# Shaping a minibinder for ZapC

The starting design is a 63-residue minibinder that rests two helices against the ZapC C-terminal domain-containing cell-division protein from Volucribacter.

Target: MGQQHFCQWQYNPVRGRLAILLPSKNLVFTTLTEKHLASDGFVNSPCSLVDFDDYNRFTQLLLACGFEQETLEILAYSAVATQHFLLPSQPKSWFFQPCGSENIEPQILAQVKIKQTGQWAMVLVTNIEGSVANCLWLENDLALTGLQLTFGEPFRIFVDRLQAVNLNITHQYYQQSA

Starting design: DSVDERIEATFRQIKQVIERIARAVEQFRRSGGNSSYRRRVIFELTILLIMLLEQLFSLLQQQ

Computed backbone of the complex, before any changes:
Amino acid sequence: MGQQHFCQWQYNPVRGRLAILLPSKNLVFTTLTEKHLASDGFVNSPCSLVDFDDYNRFTQLLLACGFEQETLEILAYSAVATQHFLLPSQPKSWFFQPCGSENIEPQILAQVKIKQTGQWAMVLVTNIEGSVANCLWLENDLALTGLQLTFGEPFRIFVDRLQAVNLNITHQYYQQSA
Amino acid sequence: DSVDERIEATFRQIKQVIERIARAVEQFRRSGGNSSYRRRVIFELTILLIMLLEQLFSLLQQQ
Repeated sequence: MGQQHFCQWQYNPVRGRLAILLPSKNLVFTTLTEKHLASDGFVNSPCSLVDFDDYNRFTQLLLACGFEQETLEILAYSAVATQHFLLPSQPKSWFFQPCGSENIEPQILAQVKIKQTGQWAMVLVTNIEGSVANCLWLENDLALTGLQLTFGEPFRIFVDRLQAVNLNITHQYYQQSA
Repeated sequence: DSVDERIEATFRQIKQVIERIARAVEQFRRSGGNSSYRRRVIFELTILLIMLLEQLFSLLQQQ
């Protein structure tokens, strides 16, 4: 029983979502559905202590966005899952304004500008694969002709659409309400 | 793997889990003790620690 066996990623076909089975046997359902998953997302696999480290980093970023406790946990586990299991599909970059960014780091908050509306939208960058970023959508549902993104949905975008966001996160703003 | 090798691996895992619990507790303390998601992570890691200790005791009984 190694450290990778203390919890488990598993696809739940009844709910149509990838979940994490925690050591307590609690299940947390992520935002990743069948259409989001690479083939190894359908095979039960152990999680690791690094997954908990990444979960903690994502919760710190998401605190700045003001999400409710339960939503924050779901988004953070979904971000960890996105790093591992997101299908490398075509990026959804056509709908977003290029901004010339070249050096986007993983595990940050960022924003994108929607060409059609001119509105900015917050995203969580989980990891970078070459010129493509894997992200979670952090806004209310977007429904444009040819583009559908729901809150918390993973998607892929060229890094040159991303603008890093530095929300003012002080020690006072790290405190949590229970 | 020999029983001795499994004992050593289990002990390393216990040490790694203890380190993560300590970090999570410090982060919980810094946040004023009101972070339920940090309490949940501490709880999950504590359950894992208990499972590893049970595994260690089982392996030691094979000596």

The binder's first helix lies along target Leu49, Asp53 and Asn56. Its second runs from target Gln69 and Glu73, past Tyr55, to the loop residues Pro23, Ser24 and Phe6. All structures and binding effects here are computed, and none has been tested experimentally. Each variant makes replacements in the best design so far and is compared with it.

## S35D+Y37F

Does S35D+Y37F compromise recognition of the target?

Result: No, predicted recognition improves greatly, and both replacements are kept. Phe37 retains tyrosine's packing against target Thr59, Leu63 and Gln69 and adds Leu72 and Glu73, while Asp35 only grazes Leu63. Binder Arg38 also engages target Asn56. Neither replacement can take sole credit.

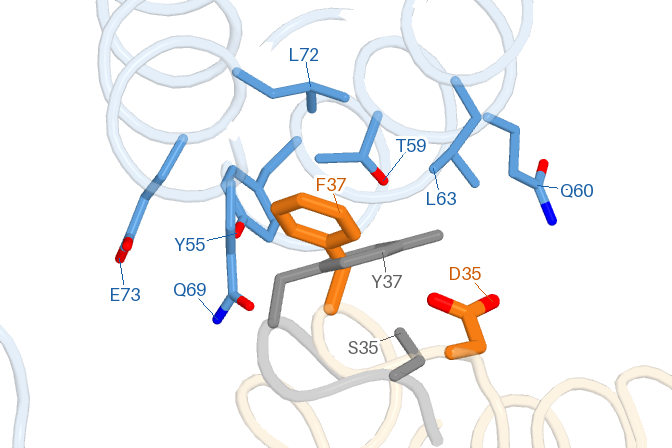
S35D+Y37F, with old side chains gray, new ones orange, and target residues including Thr59, Leu63 and Leu72 blue. Throughout, dashed lines are the polar contacts of just the one model drawn; the text goes by what most predictions agree on, which may be fewer bonds.

## R23Q+F37Y

Is R23Q+F37Y likely to strengthen binding?

Result: No, it is predicted to weaken it. Gln23 loses the salt bridge to target Asp53, and binder Arg38 loses its hydrogen bonds to target Asn56. Tyr37 keeps phenylalanine's partners, so the missing polar contacts may matter more than packing.

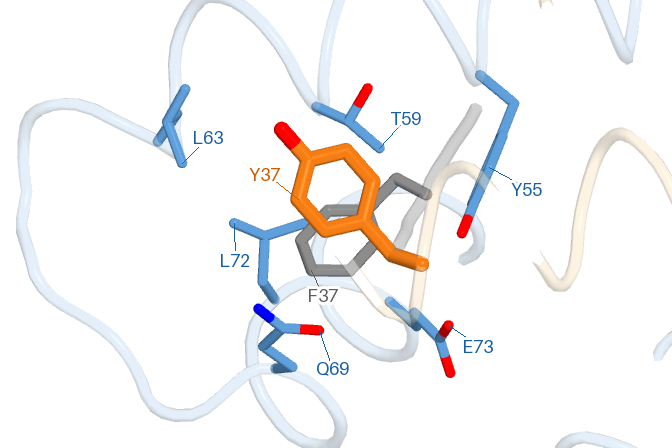
F37Y among target Thr59, Leu63, Gln69 and Leu72.

## Q13E

Does Q13E do anything to binding at all?

Result: Not really, it is modelled as neutral. Glutamine brushes target Met1 and Gln3, and glutamate makes similarly faint contact with Gln3 and Leu49.

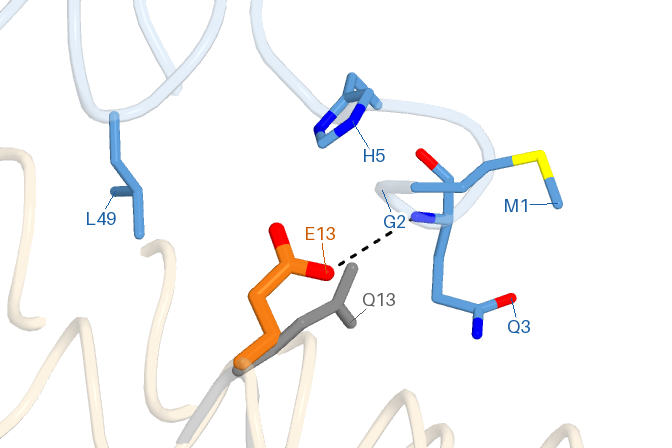
Q13E near target Met1, Gln3 and Leu49.

## R20Y+I47V

Does R20Y+I47V compromise recognition?

Result: Yes, predicted recognition suffers. Tyr20 still lies against target Leu49 and Asp53 but cannot form arginine's salt bridge, and the smaller Val47 keeps target Pro23 while losing Ser24. Either loss could be responsible.

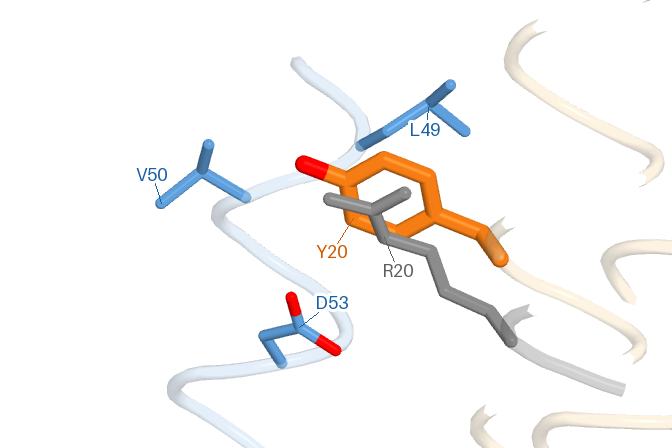
R20Y beside target Leu49, Val50 and Asp53.

## R38F+F43Y

Is R38F+F43Y likely to strengthen binding?

Result: No, predicted binding is far weaker. Phe38 touches target Asn56 but cannot supply arginine's hydrogen bonds to Asn56 and Thr59. Tyr43 meets target Ser24 as before, making position 38 the likelier cause.

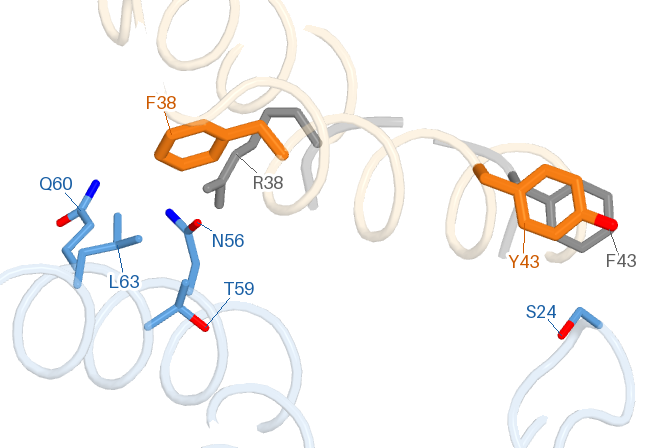
R38F+F43Y with target Ser24, Asn56 and Thr59.

## R38K+R40Y

Does R38K+R40Y do anything to binding?

Result: Yes, it sharply weakens predicted binding. It removes the arginines that bond to target Asn56 and Thr59 and pair with Glu73. The variant cannot be placed reliably, so its new contacts are unknown.

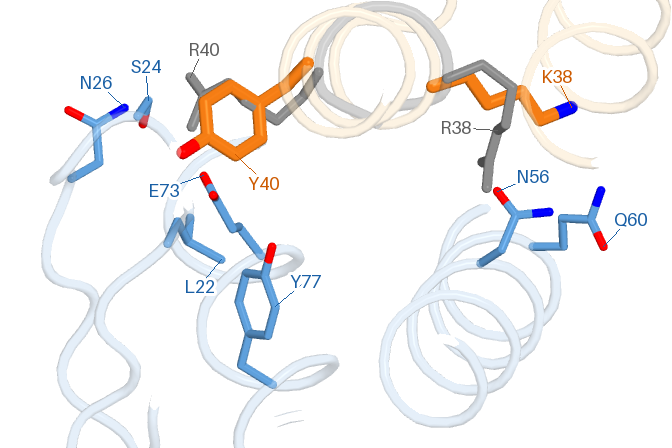
R38K+R40Y laid onto the earlier design's pose, near target Asn56 and Glu73.

## Q27S+L48N

Does Q27S+L48N compromise recognition?

Result: Yes, modelled recognition is badly compromised. Ser27 appears too short for glutamine's hydrogen bond to target Asn56. Asn48 keeps target Pro23 and adds Phe6, but an amide may suit these nonpolar rings less well than leucine does.

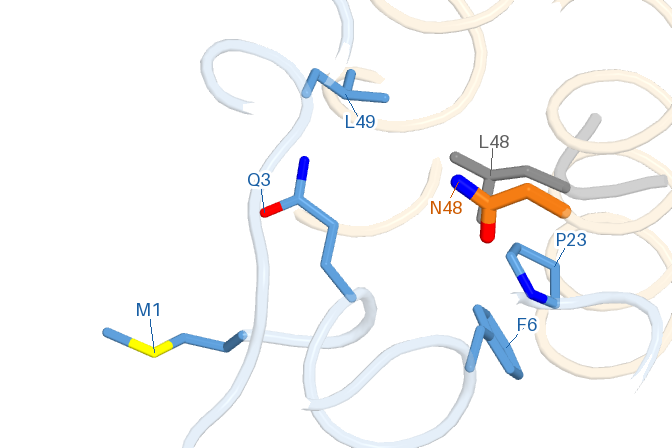
L48N beside target Phe6 and Pro23.

## F37I+M51Q

Is F37I+M51Q likely to strengthen binding?

Result: Yes, stronger binding is predicted, and both replacements carry forward. Ile37 holds phenylalanine's partners except target Glu73. Gln51 stays against target Phe6 and trades methionine's packing on Pro23 for a hydrogen bond to its backbone. That bond may help, though neither replacement is tested alone.

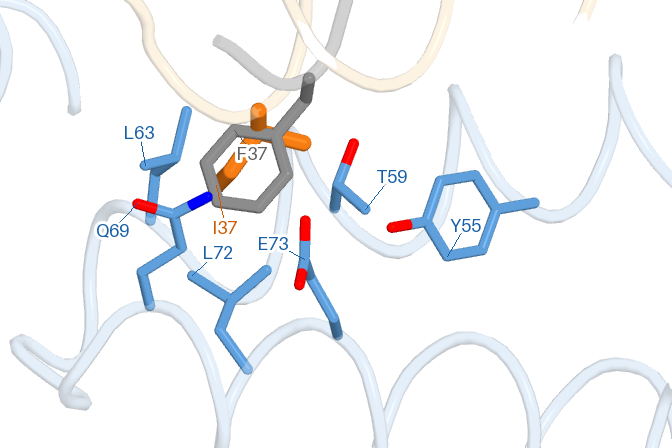
F37I among target Thr59, Leu63, Gln69 and Leu72.

## Q16M+Q27N

Does Q16M+Q27N affect binding at all?

Result: Yes, computed binding falls steeply. Met16 rests more firmly on target Leu49, but Asn27, one carbon shorter than glutamine, loses target Asn56. Binder Arg23 and Arg38 also lose their polar contacts, suggesting that these residues work as a network.

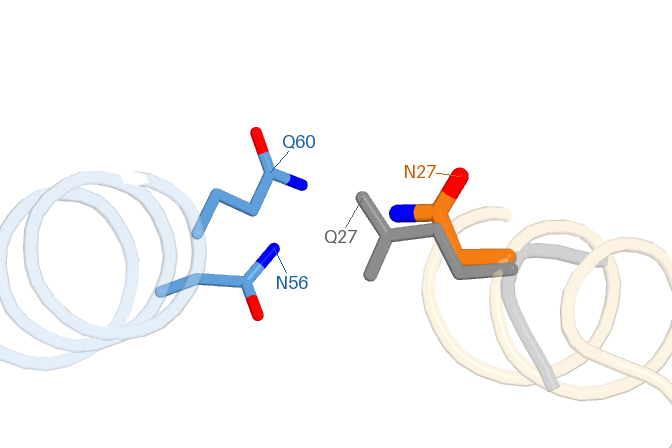
Q27N near target Asn56 and Gln60.

## Q27L+S36L

Does Q27L+S36L compromise recognition?

Result: Yes, recognition is predicted to decline. Leucine side chains cannot hydrogen-bond: Leu27 gives up target Asn56 and only skims Gln60, while Leu36 replaces the bond to target Gln69 with simple packing.

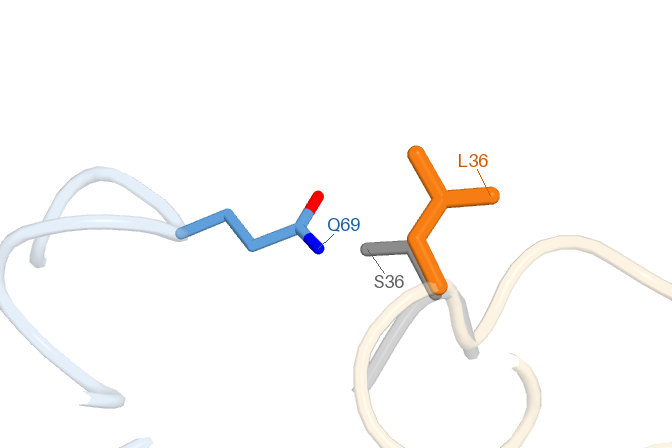
S36L beside target Gln69.

## Q13E on the current design

Is Q13E likely to strengthen binding now that Ile37 and Gln51 are present?

Result: No, predicted binding is much weaker. Gln13 has no lasting target contact, and the variant has no dependable placement, so contacts do not explain the drop. A replacement that is neutral in one design need not be neutral in another.

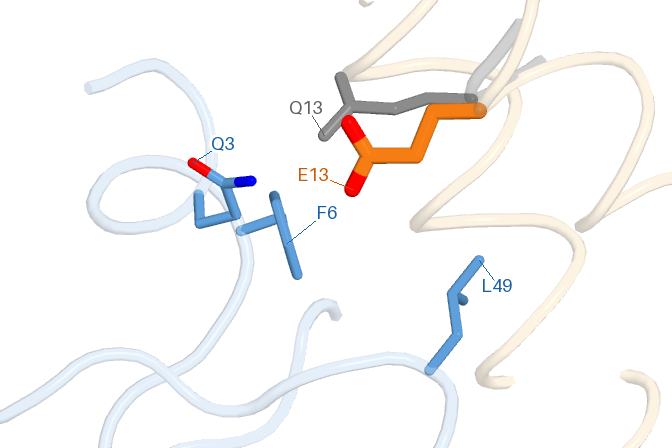
Q13E with target Gln3, Phe6 and Leu49.

## D35M+R40F

Does D35M+R40F do anything to binding?

Result: Yes, it is expected to weaken it greatly. No trustworthy arrangement of the complex emerges. Asp35 has no steady partner, whereas Arg40 forms a salt bridge with target Glu73, so losing the arginine is the more plausible cause.

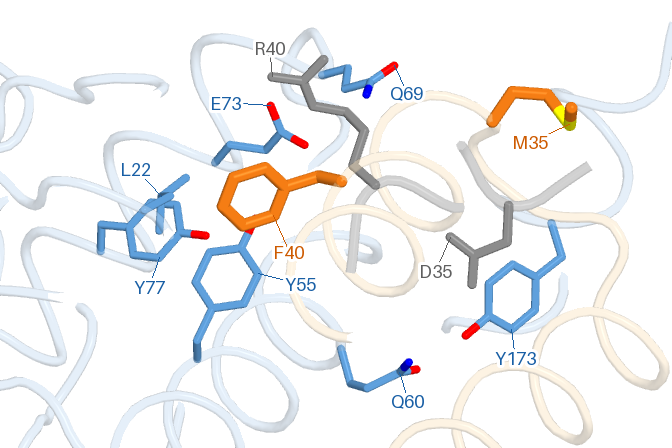
D35M+R40F laid onto the earlier design's pose, near target Gln69, Glu73 and Tyr77.

## S36G

Does S36G compromise recognition?

Result: No, predicted recognition is essentially unaffected. Gly36 hydrogen-bonds to target Gln69 through its backbone, apparently standing in for serine's bond. The best design so far retains Ser36.

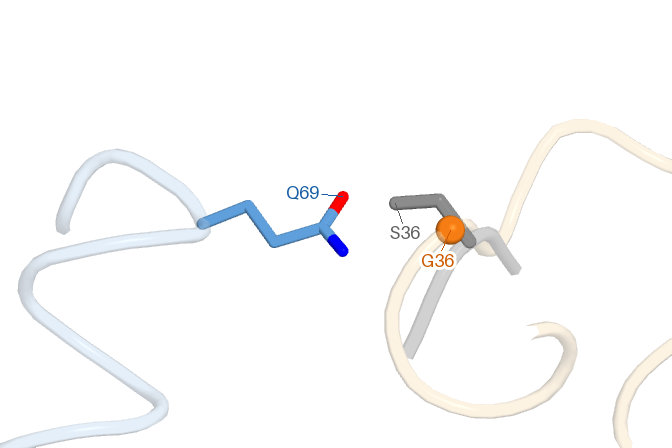
S36G next to target Gln69.

## R38K

Is R38K alone likely to strengthen binding?

Result: No, modelled binding weakens. Lys38 keeps the charge but loses the hydrogen bonds to target Asn56 and Thr59, merely brushing Gln60. Binder Arg23 and Gln27 lose their polar contacts too. Arginine's branched tip, with several hydrogen-bond donors, seems to offer something charge alone cannot.

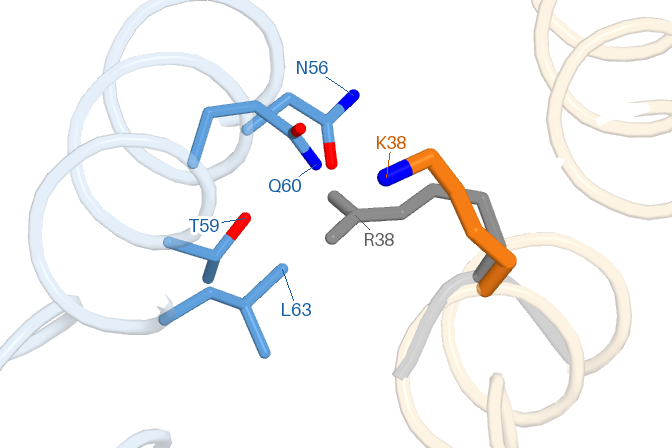
R38K near target Asn56, Thr59 and Gln60.

## V41L

Does V41L do anything to binding at all?

Result: Yes, it strengthens predicted binding and is kept. Valine touches target Tyr55, and the longer leucine reaches Asn56 as well, probably filling spare room against that helix.

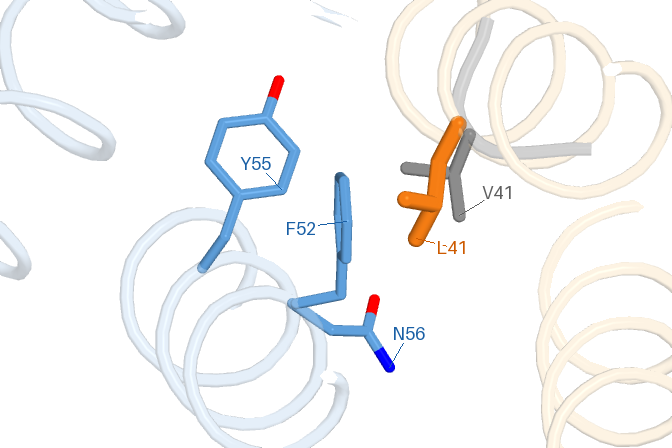
V41L against target Phe52, Tyr55 and Asn56.

## E19D

Does E19D compromise recognition?

Result: No, computed recognition is about the same. Neither acidic side chain makes steady contact with the target, and the binder keeps Glu19.

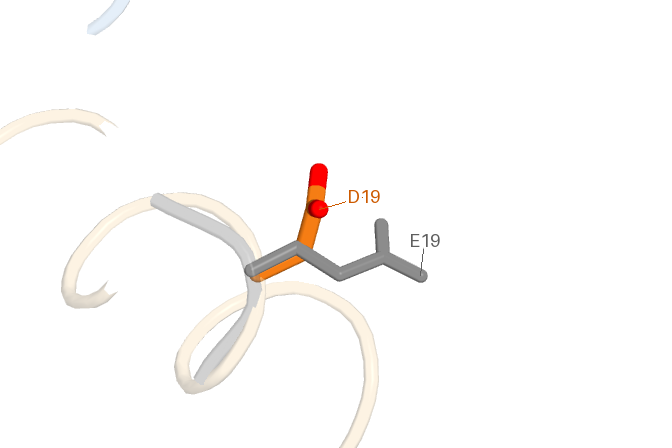
E19D, with no target residue close enough to draw.

## L41Y+Q55W

Is L41Y+Q55W likely to strengthen binding?

Result: No, it is predicted to be neutral and is not kept. Tyr41 adds packing and a hydrogen bond to the backbone of target Phe52, while binder Trp55 meets target Phe6 as glutamine does. Binder Arg23 loses its salt bridge to target Asp53, perhaps offsetting the gains.

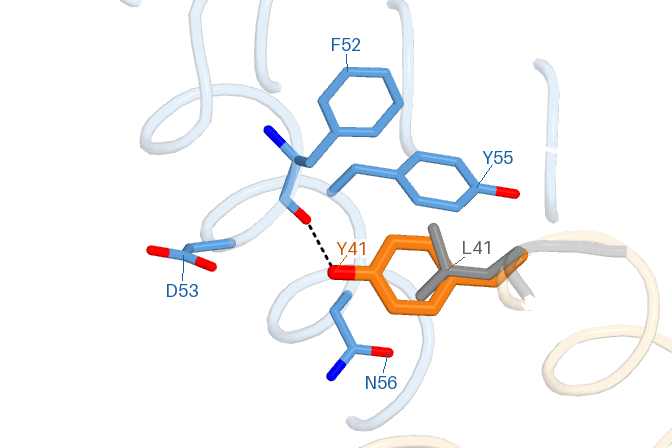
L41Y beside target Phe52, Asp53, Tyr55 and Asn56.

## V17E+Q51N

Does V17E+Q51N affect binding?

Result: Yes, it weakens predicted binding severely. Charged Glu17 loses valine's nonpolar contact with target Leu49. The shorter Asn51 keeps target Phe6 but no longer bonds to the Pro23 backbone. Both may contribute.

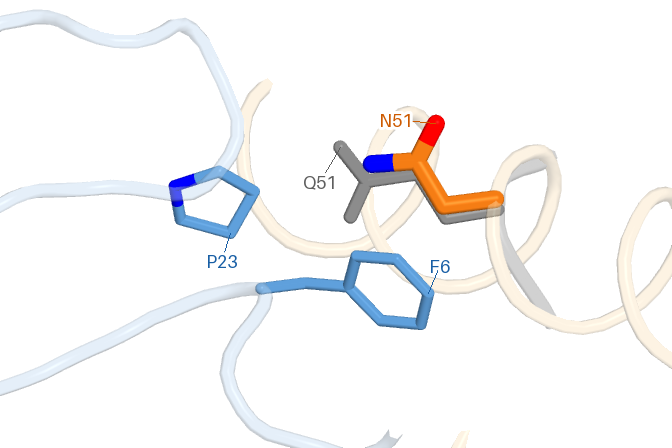
Q51N near target Phe6 and Pro23.

## What this target wants

The overall best design carries S35D+F37I+V41L+M51Q, where position 37 began as tyrosine, and is predicted to bind far better than the start.

Final design: DSVDERIEATFRQIKQVIERIARAVEQFRRSGGNDSIRRRLIFELTILLIQLLEQLFSLLQQQ

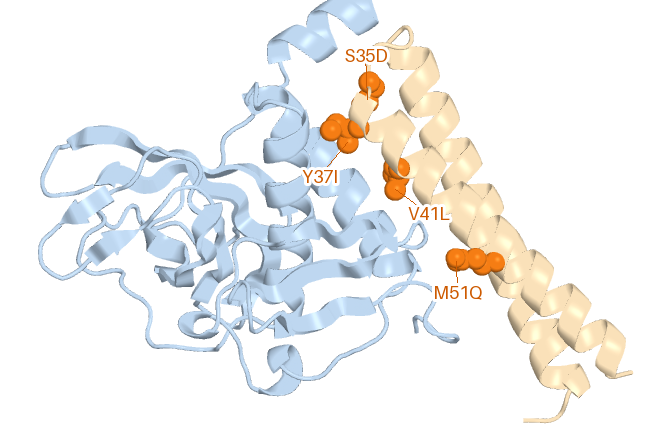
The final complex, with the target pale blue, the binder pale orange, and side chains that differ from the start as orange spheres.

The predictions favor long polar side chains around target Asn56: binder Gln27 and Arg38, the latter also bonding to target Thr59. They also favor arginines opposite the target's acids, with binder Arg20 and Arg23 facing Asp53 and Arg40 facing Glu73. Of these positions, only 38 is tested alone.

For packing, they favor aliphatic side chains: binder Val17 on target Leu49, Ile37 against target Thr59 and Leu72, Leu41 on target Tyr55 and Asn56, and Ile47 and Leu48 around target Pro23. Leu41 has the most direct support. Nearby, binder Gln51 is long enough to touch target Phe6 while bonding to the Pro23 backbone.

The predictions argue against exchanging the interface arginines, even for lysine at 38, shortening the binder's glutamines at 27 and 51, or making positions 17 and 48 polar. Glutamate at 13 is a risk, and added aromatic bulk at 41 and 55 together brings no expected gain.